# Reading the interface between a minibinder and ATP synthase subunit F

The starting design is an 81-residue minibinder that lays two helices against subunit F of the A-type ATP synthase from Thermoplasma acidophilum.

Target sequence: MESCITVIGERDVVLGFRLLGIQHTIIAEGKDLLKKFLEVFQNPQCNIIIVSENVKNMMDKRTLRSVEISSKPLVVFIPLPGVREEETIEEMAKRILGIDIGNV

Starting binder: QNAMSKMILKFAKLSKKQEVQEFLSKFEDEKQEIEENVSGKERDKKIDELKLEYAKRLKAKMKKYELFMKRLSKKLEELNQ

Folding the sequences together gives this model.
Amino acid sequence: MESCITVIGERDVVLGFRLLGIQHTIIAEGKDLLKKFLEVFQNPQCNIIIVSENVKNMMDKRTLRSVEISSKPLVVFIPLPGVREEETIEEMAKRILGIDIGNV
Amino acid sequence: QNAMSKMILKFAKLSKKQEVQEFLSKFEDEKQEIEENVSGKERDKKIDELKLEYAKRLKAKMKKYELFMKRLSKKLEELNQ
């Protein structure tokens, strides 16, 4: 397993990363997204996988947990477009639970 | 660190924020159920207990996210060497 990045996702996701110079990219959408992601995750060439967040809802709980705890490869999900970013995690925790998680 | 690394770190942070938002949405669902089925001082007690449970779980989740971000930052640094 090498020190590199594999990007897997919809066309817009992948083309953005190609412009940044990432060579290991796979365009996959719909059902093919999950299939391609799992193939790469189970036999990784690169120690970082960046993948469209759409794949999260396609995995069962056991598989998602395995992906989330993996450190080799480390899996980064790309958030969906249009996500509102106005409130921080610290602000949410204070507002909803009344706790101050500070600079963790 | 370069622009690519900063963007990847930003995406990771946004993804973890979304996970926390979904986690806290489950708290709000459970709170609403208590408000619909319990009244008075007992309702307030159950909600306070729920807040404490979710606060503990959130703190544990944040420790895992901190470790994840540390590992990601290290791997991104290795790419630049």

The binder's first helix runs from a hydrophobic patch around target Phe17 and Ile50, past Glu53 and Glu85, to the target helix carrying Met92 and Ile96. Its second helix returns from target Leu97 across strand residues Leu74, Val76 and Ile48.

All structures and changes in binding here are computed, not measured. Each trial mutates the parent sequence, meaning the best design so far, and its mutations are carried forward only if predicted binding improves.

## Trial 1

Glutamate 66 to tyrosine: keep or toss, binding-wise? Either, as predicted binding is unaffected, so the parent sequence stays. This second-helix position trades packing against target Val104 for a hydrogen bond to target Glu90, apparently an even exchange.

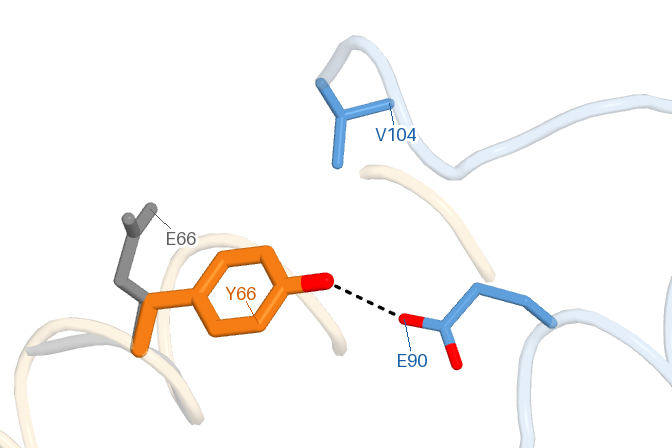
Glutamate 66 to tyrosine, with the old side chain gray, the new one orange, and target Glu90 and Val104 blue. Dashes in these pictures mark polar contacts in a single prediction; only those that persist from model to model count as bonds in the text.

## Trial 2

Is alanine 55 to valine expected to raise or lower affinity? It is expected to do neither. The larger second-helix side chain still meets target Ile99 and also reaches Leu97, but the added hydrophobic contact brings no evident benefit.

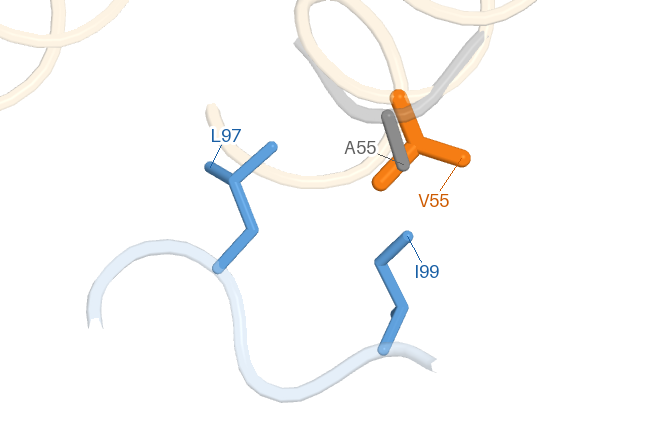
Alanine 55 to valine, beside target Leu97 and Ile99.

## Trial 3

How does a variant with glutamine 1 to methionine and serine 15 to asparagine fare against the parent sequence? It is predicted to fare about equally. Binder position 1 has no lasting target contact either way. In the first helix, Ser15 rests on target Phe77, whereas Asn15 only grazes that area.

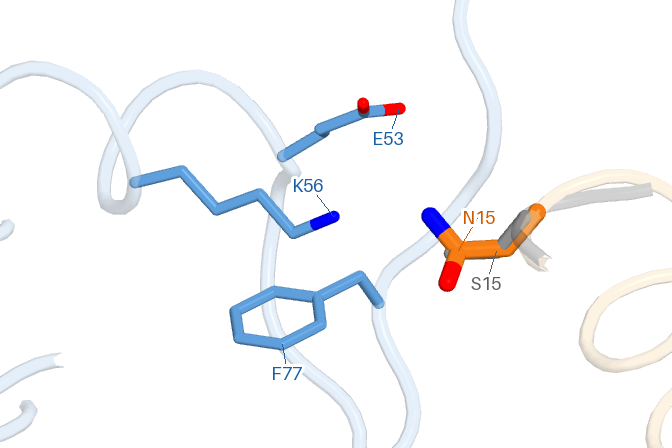
Serine 15 to asparagine, with target Glu53, Lys56 and Phe77.

## Trial 4

Is binding impaired by glutamate 66 to lysine plus lysine 75 to phenylalanine? No, it is predicted to be preserved. Binder position 66 shifts from target Val104 to a hydrogen bond with Asn103. Binder Phe75 keeps lysine's packing on target Ile48 and Leu74 and adds Asn47, but loses the hydrogen bond to the target's Ser71 backbone.

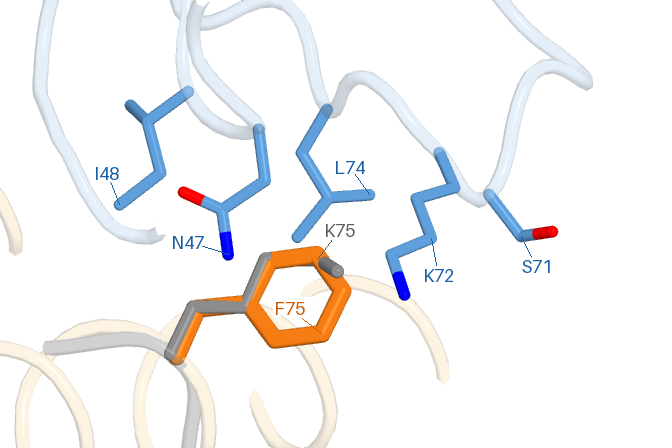
Lysine 75 to phenylalanine, with target Asn47, Ile48, Ser71 and Leu74.

## Trial 5

How would lysine 10 to arginine and lysine 75 to alanine change engagement with the target? They strengthen predicted engagement, and both enter the parent sequence. In the first helix, Lys10 hardly reaches target Glu85, while Arg10 forms a salt bridge with it. Binder Ala75 keeps target Ile48 but gives up Leu74 and the Ser71 hydrogen bond. The charge pair may help, though neither mutation is tested alone.

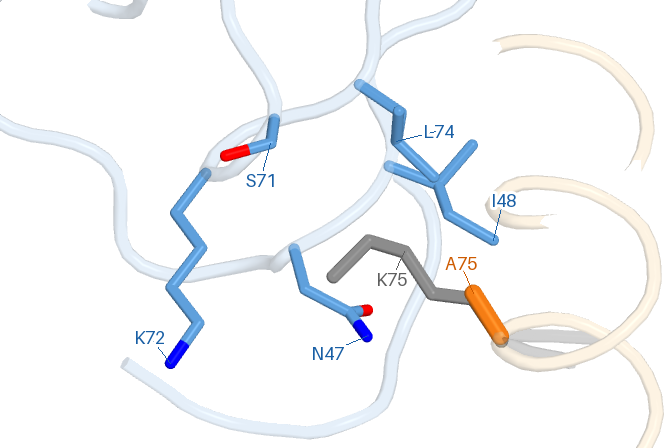
Lysine 75 to alanine, with target Ile48, Ser71 and Leu74.

## Trial 6

Does the design bind better with methionine 7 to alanine and arginine 71 to lysine? No, predicted binding is worse. Binder Met7 covers target Phe17 and Leu20, whereas alanine only brushes Leu20. Binder Lys71 stays on target Leu74 and hydrogen-bonds to Ser71, where arginine packs. Lost hydrophobic cover at position 7 is a plausible but unproven cause.

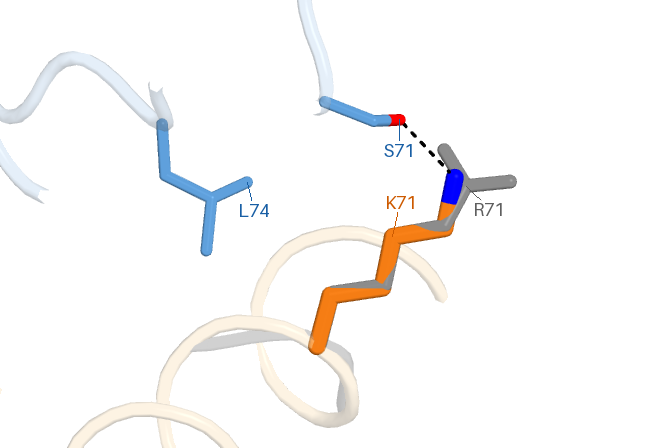
Arginine 71 to lysine, beside target Ser71 and Leu74.

## Trial 7

Leucine 79 to valine: keep or toss? Either, since computed binding is unaffected, and leucine stays. Near the end of the second helix, valine retains the contacts with target Cys4 and Ile5 and adds Ser3, suggesting that either size suits this edge.

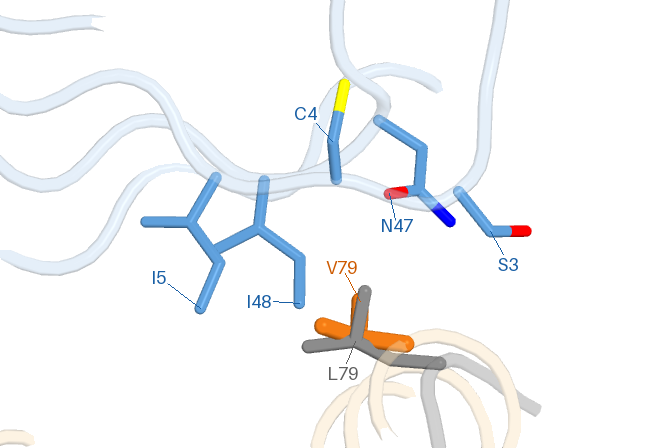
Leucine 79 to valine, with target Ser3, Cys4 and Ile5.

## Trial 8

Are lysine 17 to tyrosine and phenylalanine 27 to glycine expected to enhance or reduce affinity? They are expected to enhance it slightly, and both are carried forward. Binder Lys17 hydrogen-bonds to the target backbone at Arg84, Glu85 and Glu87. Tyrosine keeps the Glu87 bond and the packing on target Ile89 and Met92, and lies against Glu85. Binder Gly27 largely abandons target Ile96 and Leu97, so the tyrosine may be making up the difference.

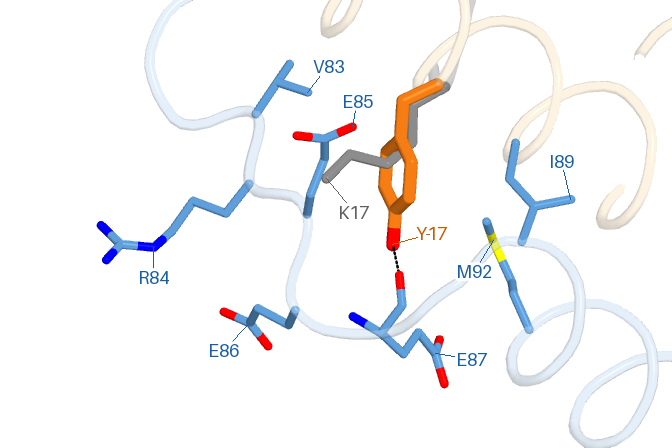
Lysine 17 to tyrosine, with target Arg84, Glu85, Glu87, Ile89 and Met92.

## Trial 9

How does the binder fare with tyrosine 17 to histidine and methionine 62 to alanine? It is predicted to fare slightly worse. Binder His17 keeps the backbone bond to target Glu87 and adds a hydrogen bond to Glu85, but leaves Ile89. In the second helix, Ala62 touches target Val104 instead of Ile89 and Ile101. Thinner hydrophobic packing may explain the dip.

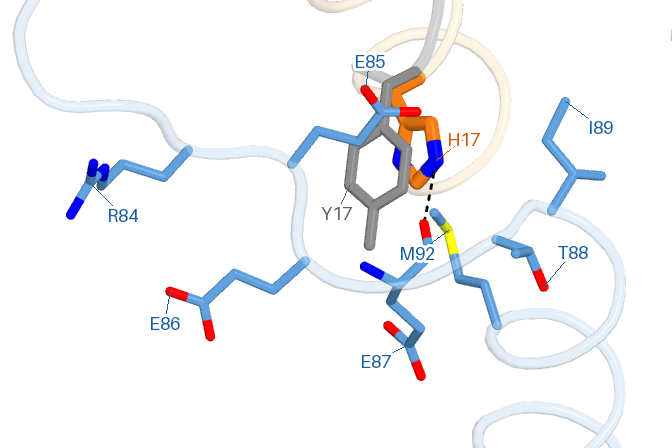
Tyrosine 17 to histidine, with target Glu85, Glu87, Thr88 and Ile89.

## Trial 10

Do tyrosine 17 to asparagine and glutamate 78 to asparagine impair binding? No, modelled binding is preserved. Binder Asn17 only skims target Glu87, Ile89 and Met92, and binder position 78 stays at the fringe of target Ser3. The contacts do not explain why losing tyrosine's interactions costs so little.

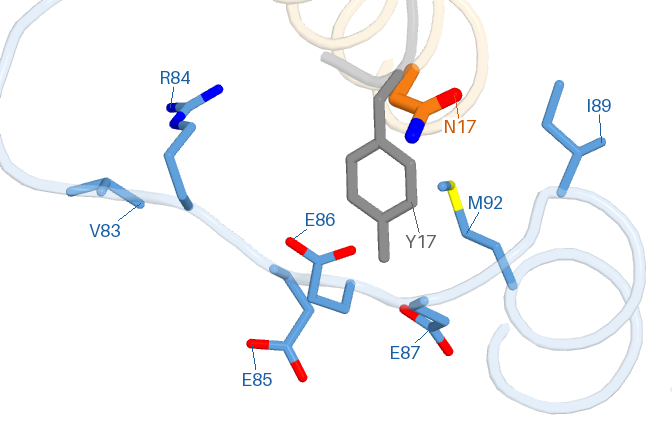
Tyrosine 17 to asparagine, with target Glu87, Ile89 and Met92.

## Trial 11

How would phenylalanine 11 to threonine change engagement? It slightly strengthens predicted engagement and joins the parent sequence. The first-helix ring touches target Phe17, Ile78 and Pro79, while threonine keeps only Ile78. Binder Ser15, however, gains a hydrogen bond to the target's Phe77 backbone and packing on Pro79. The smaller residue may let the helix settle against this strand.

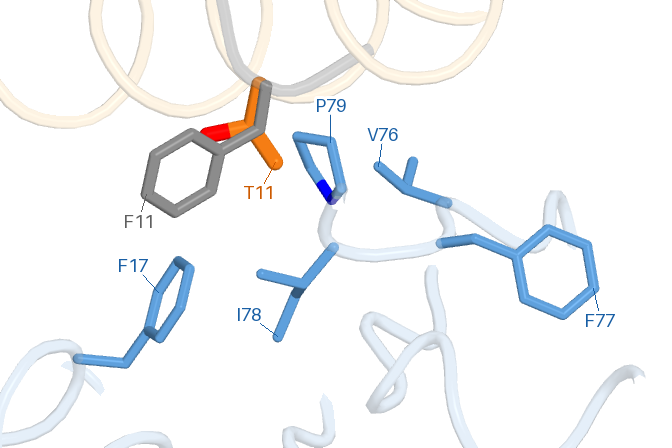
Phenylalanine 11 to threonine, with target Phe17, Phe77, Ile78 and Pro79.

## Trial 12

Is binding better with isoleucine 8 to alanine and glutamine 18 to phenylalanine? No, it is predicted to be far worse. Binder Ala8 all but loses isoleucine's contact with target Ile50. Binder Phe18 still meets target Pro79 and Val83 but cannot make glutamine's hydrogen bonds to Glu53 and the Leu80 backbone. Either first-helix loss, or both, could be responsible.

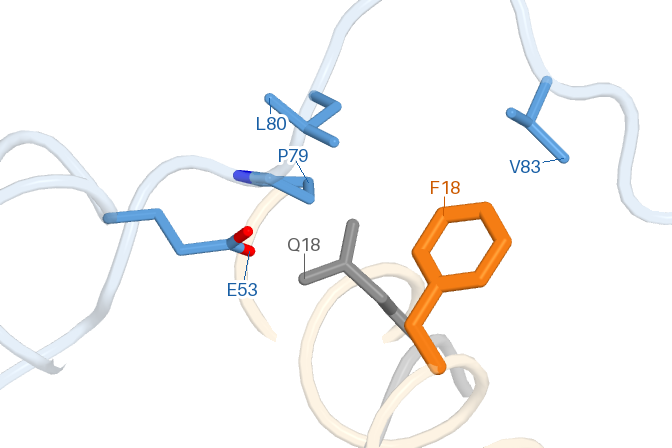
Glutamine 18 to phenylalanine, with target Glu53, Pro79, Leu80 and Val83.

## Trial 13

Leucine 24 to phenylalanine with glycine 27 to phenylalanine: keep or toss? Either, as predicted binding is about the same, so the parent sequence stands. Binder Phe24 adds target Leu97 to its contacts with Met92, Ala93 and Ile96, and binder Phe27 regains target Ile96 and Leu97. More bulk against this target helix seems unnecessary.

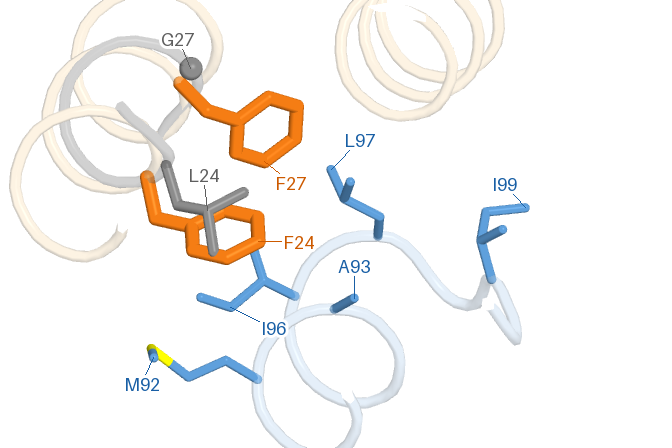
Leucine 24 and glycine 27 to phenylalanine, with target Met92, Ala93, Ile96 and Leu97.

## Trial 14

In the current parent sequence, is leucine 79 to valine expected to enhance or reduce affinity? Neither is expected. Valine again adds target Ser3 to Cys4 and Ile5. Binder Arg10 loses its salt bridge to target Glu85, which suggests that the pairing is dispensable.

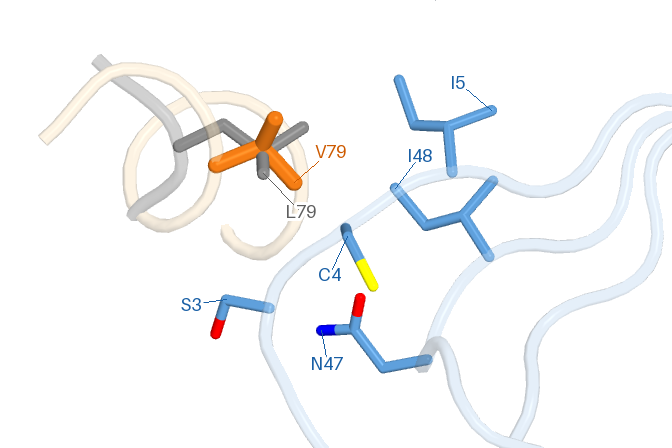
Leucine 79 to valine, beside target Ser3, Cys4 and Ile5.

## Trial 15

How does a variant with isoleucine 8 to tryptophan and lysine 64 to aspartate compare with the parent sequence? It is predicted to fare worse. Binder Trp8 spreads from target Ile50 to Ile5, Phe17 and Ile22, and binder Asp64 turns a like-charge approach to target Arg65 into a salt bridge. Both look attractive, yet binder Met4, Thr11 and Ser15 each lose packing, so the bulky ring may displace the first helix.

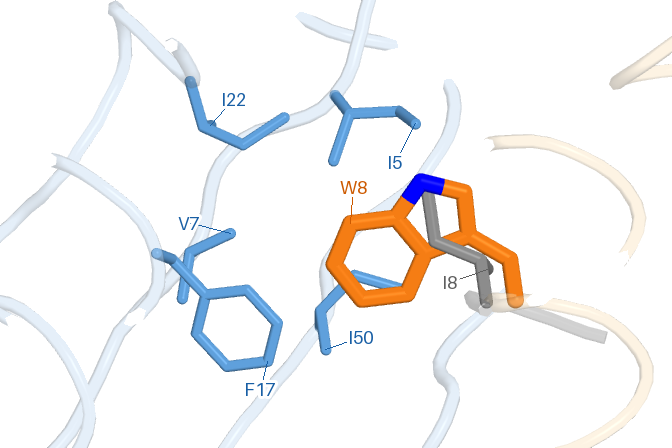
Isoleucine 8 to tryptophan, with target Ile5, Phe17, Ile22 and Ile50.

## Trial 16

Is binding impaired by leucine 58 to isoleucine and leucine 76 to valine? Yes, predicted binding is impaired. Binder Ile58 holds target Ile101 but loses Ile89, and the shorter binder Val76 scarcely reaches target Ile48, which leucine covers. Leucine's shape probably fits better at one or both of these second-helix sites.

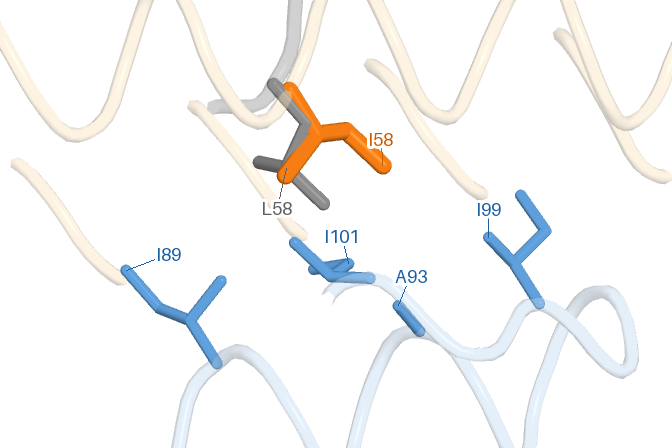
Leucine 58 to isoleucine, with target Ile89 and Ile101.

## Trial 17

What would threonine 11 to alanine and glutamine 18 to glutamate do to engagement? They weaken modelled engagement. Binder Ala11 loosens the contact with target Ile78. Binder Glu18 loses glutamine's hydrogen bonds and puts a negative charge near target Glu53. Repulsion is a likely contributor, though the two mutations cannot be separated.

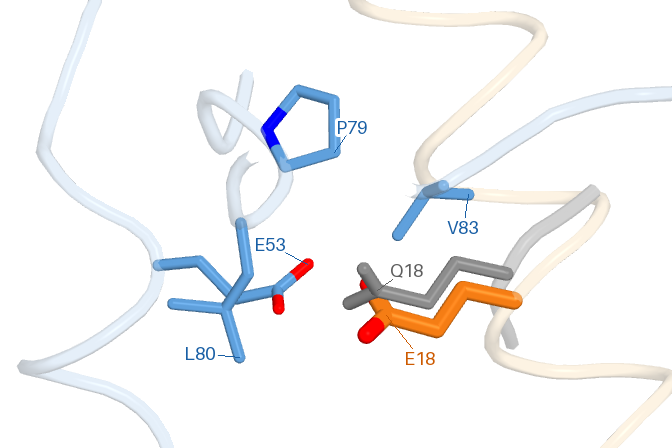
Glutamine 18 to glutamate, with target Glu53, Leu80 and Val83.

## Trial 18

Does the design bind better with methionine 7 to tryptophan? No, predicted binding is about the same. Methionine now touches only target Leu20, and tryptophan reaches target Phe17 as well. This site appears to have room for a large ring without rewarding it.

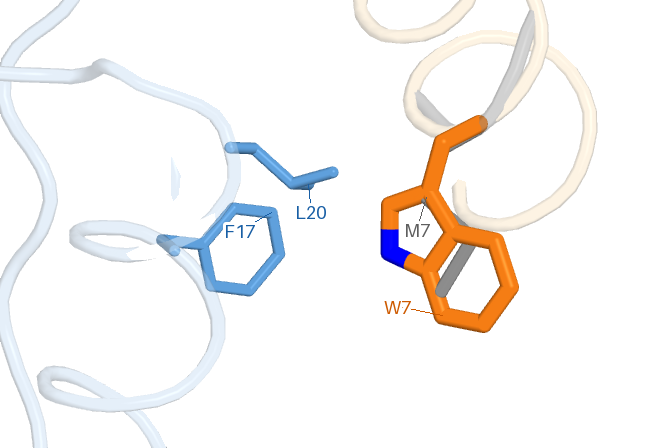
Methionine 7 to tryptophan, beside target Phe17 and Leu20.

## Trial 19

Phenylalanine 68 to aspartate: keep or toss? Either, because computed binding is unaffected, and phenylalanine stays. The second-helix ring lies across target Leu74, Val75 and Val76, while aspartate merely grazes target Glu68. The contacts leave this tolerance unexplained.

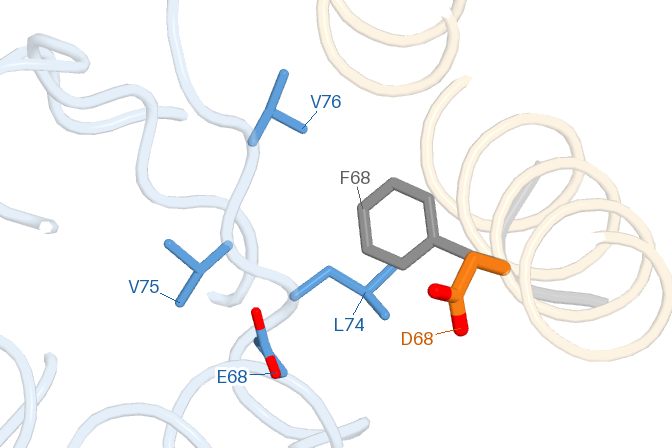
Phenylalanine 68 to aspartate, with target Glu68, Leu74, Val75 and Val76.

## The resulting design

The best design is the variant from trial 11, predicted to bind far better than the start. It carries lysine 10 to arginine, phenylalanine 11 to threonine, lysine 17 to tyrosine, phenylalanine 27 to glycine and lysine 75 to alanine.

Final binder: QNAMSKMILRTAKLSKYQEVQEFLSKGEDEKQEIEENVSGKERDKKIDELKLEYAKRLKAKMKKYELFMKRLSKALEELNQ

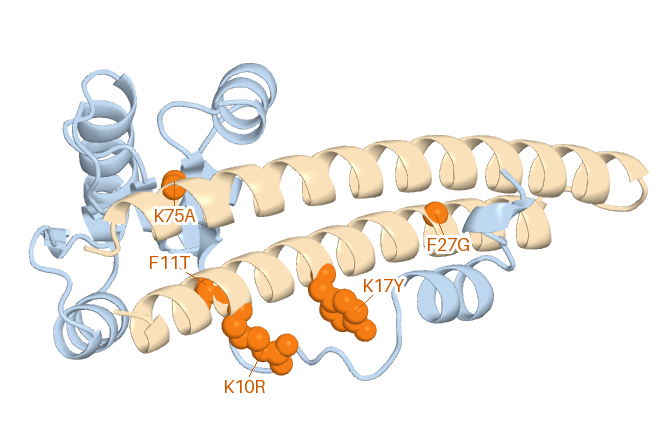
The final complex, with the target pale blue, the binder pale orange and the side chains that differ from the start as orange spheres.

## What this target wants

On the binder's first helix, the predictions favor a medium-sized hydrophobic residue at position 8 against target Ile50, and a neutral, hydrogen-bonding glutamine at 18 beside target Glu53 and Leu80. Position 7 suits methionine or tryptophan. On the second helix, they favor leucines at 58 and 76, facing target Ile89 and Ile48 respectively, and perhaps methionine at 62. Most of these preferences are inferred from paired mutations.

Threonine at binder position 11 is the only mutation predicted to help when tested alone, and its gain is slight. Arg10 with Ala75 is favored as a pair, as is Tyr17 with Gly27 more weakly. Binder positions 55, 66, 68 and 79 tolerate the alternatives tried.

The predictions argue against alanine or tryptophan at binder position 8, an aromatic or acidic residue at 18, and trimming the hydrophobic side chains at 7, 62 or 76. They favor side chains that fit their site over ones that simply touch more of the target.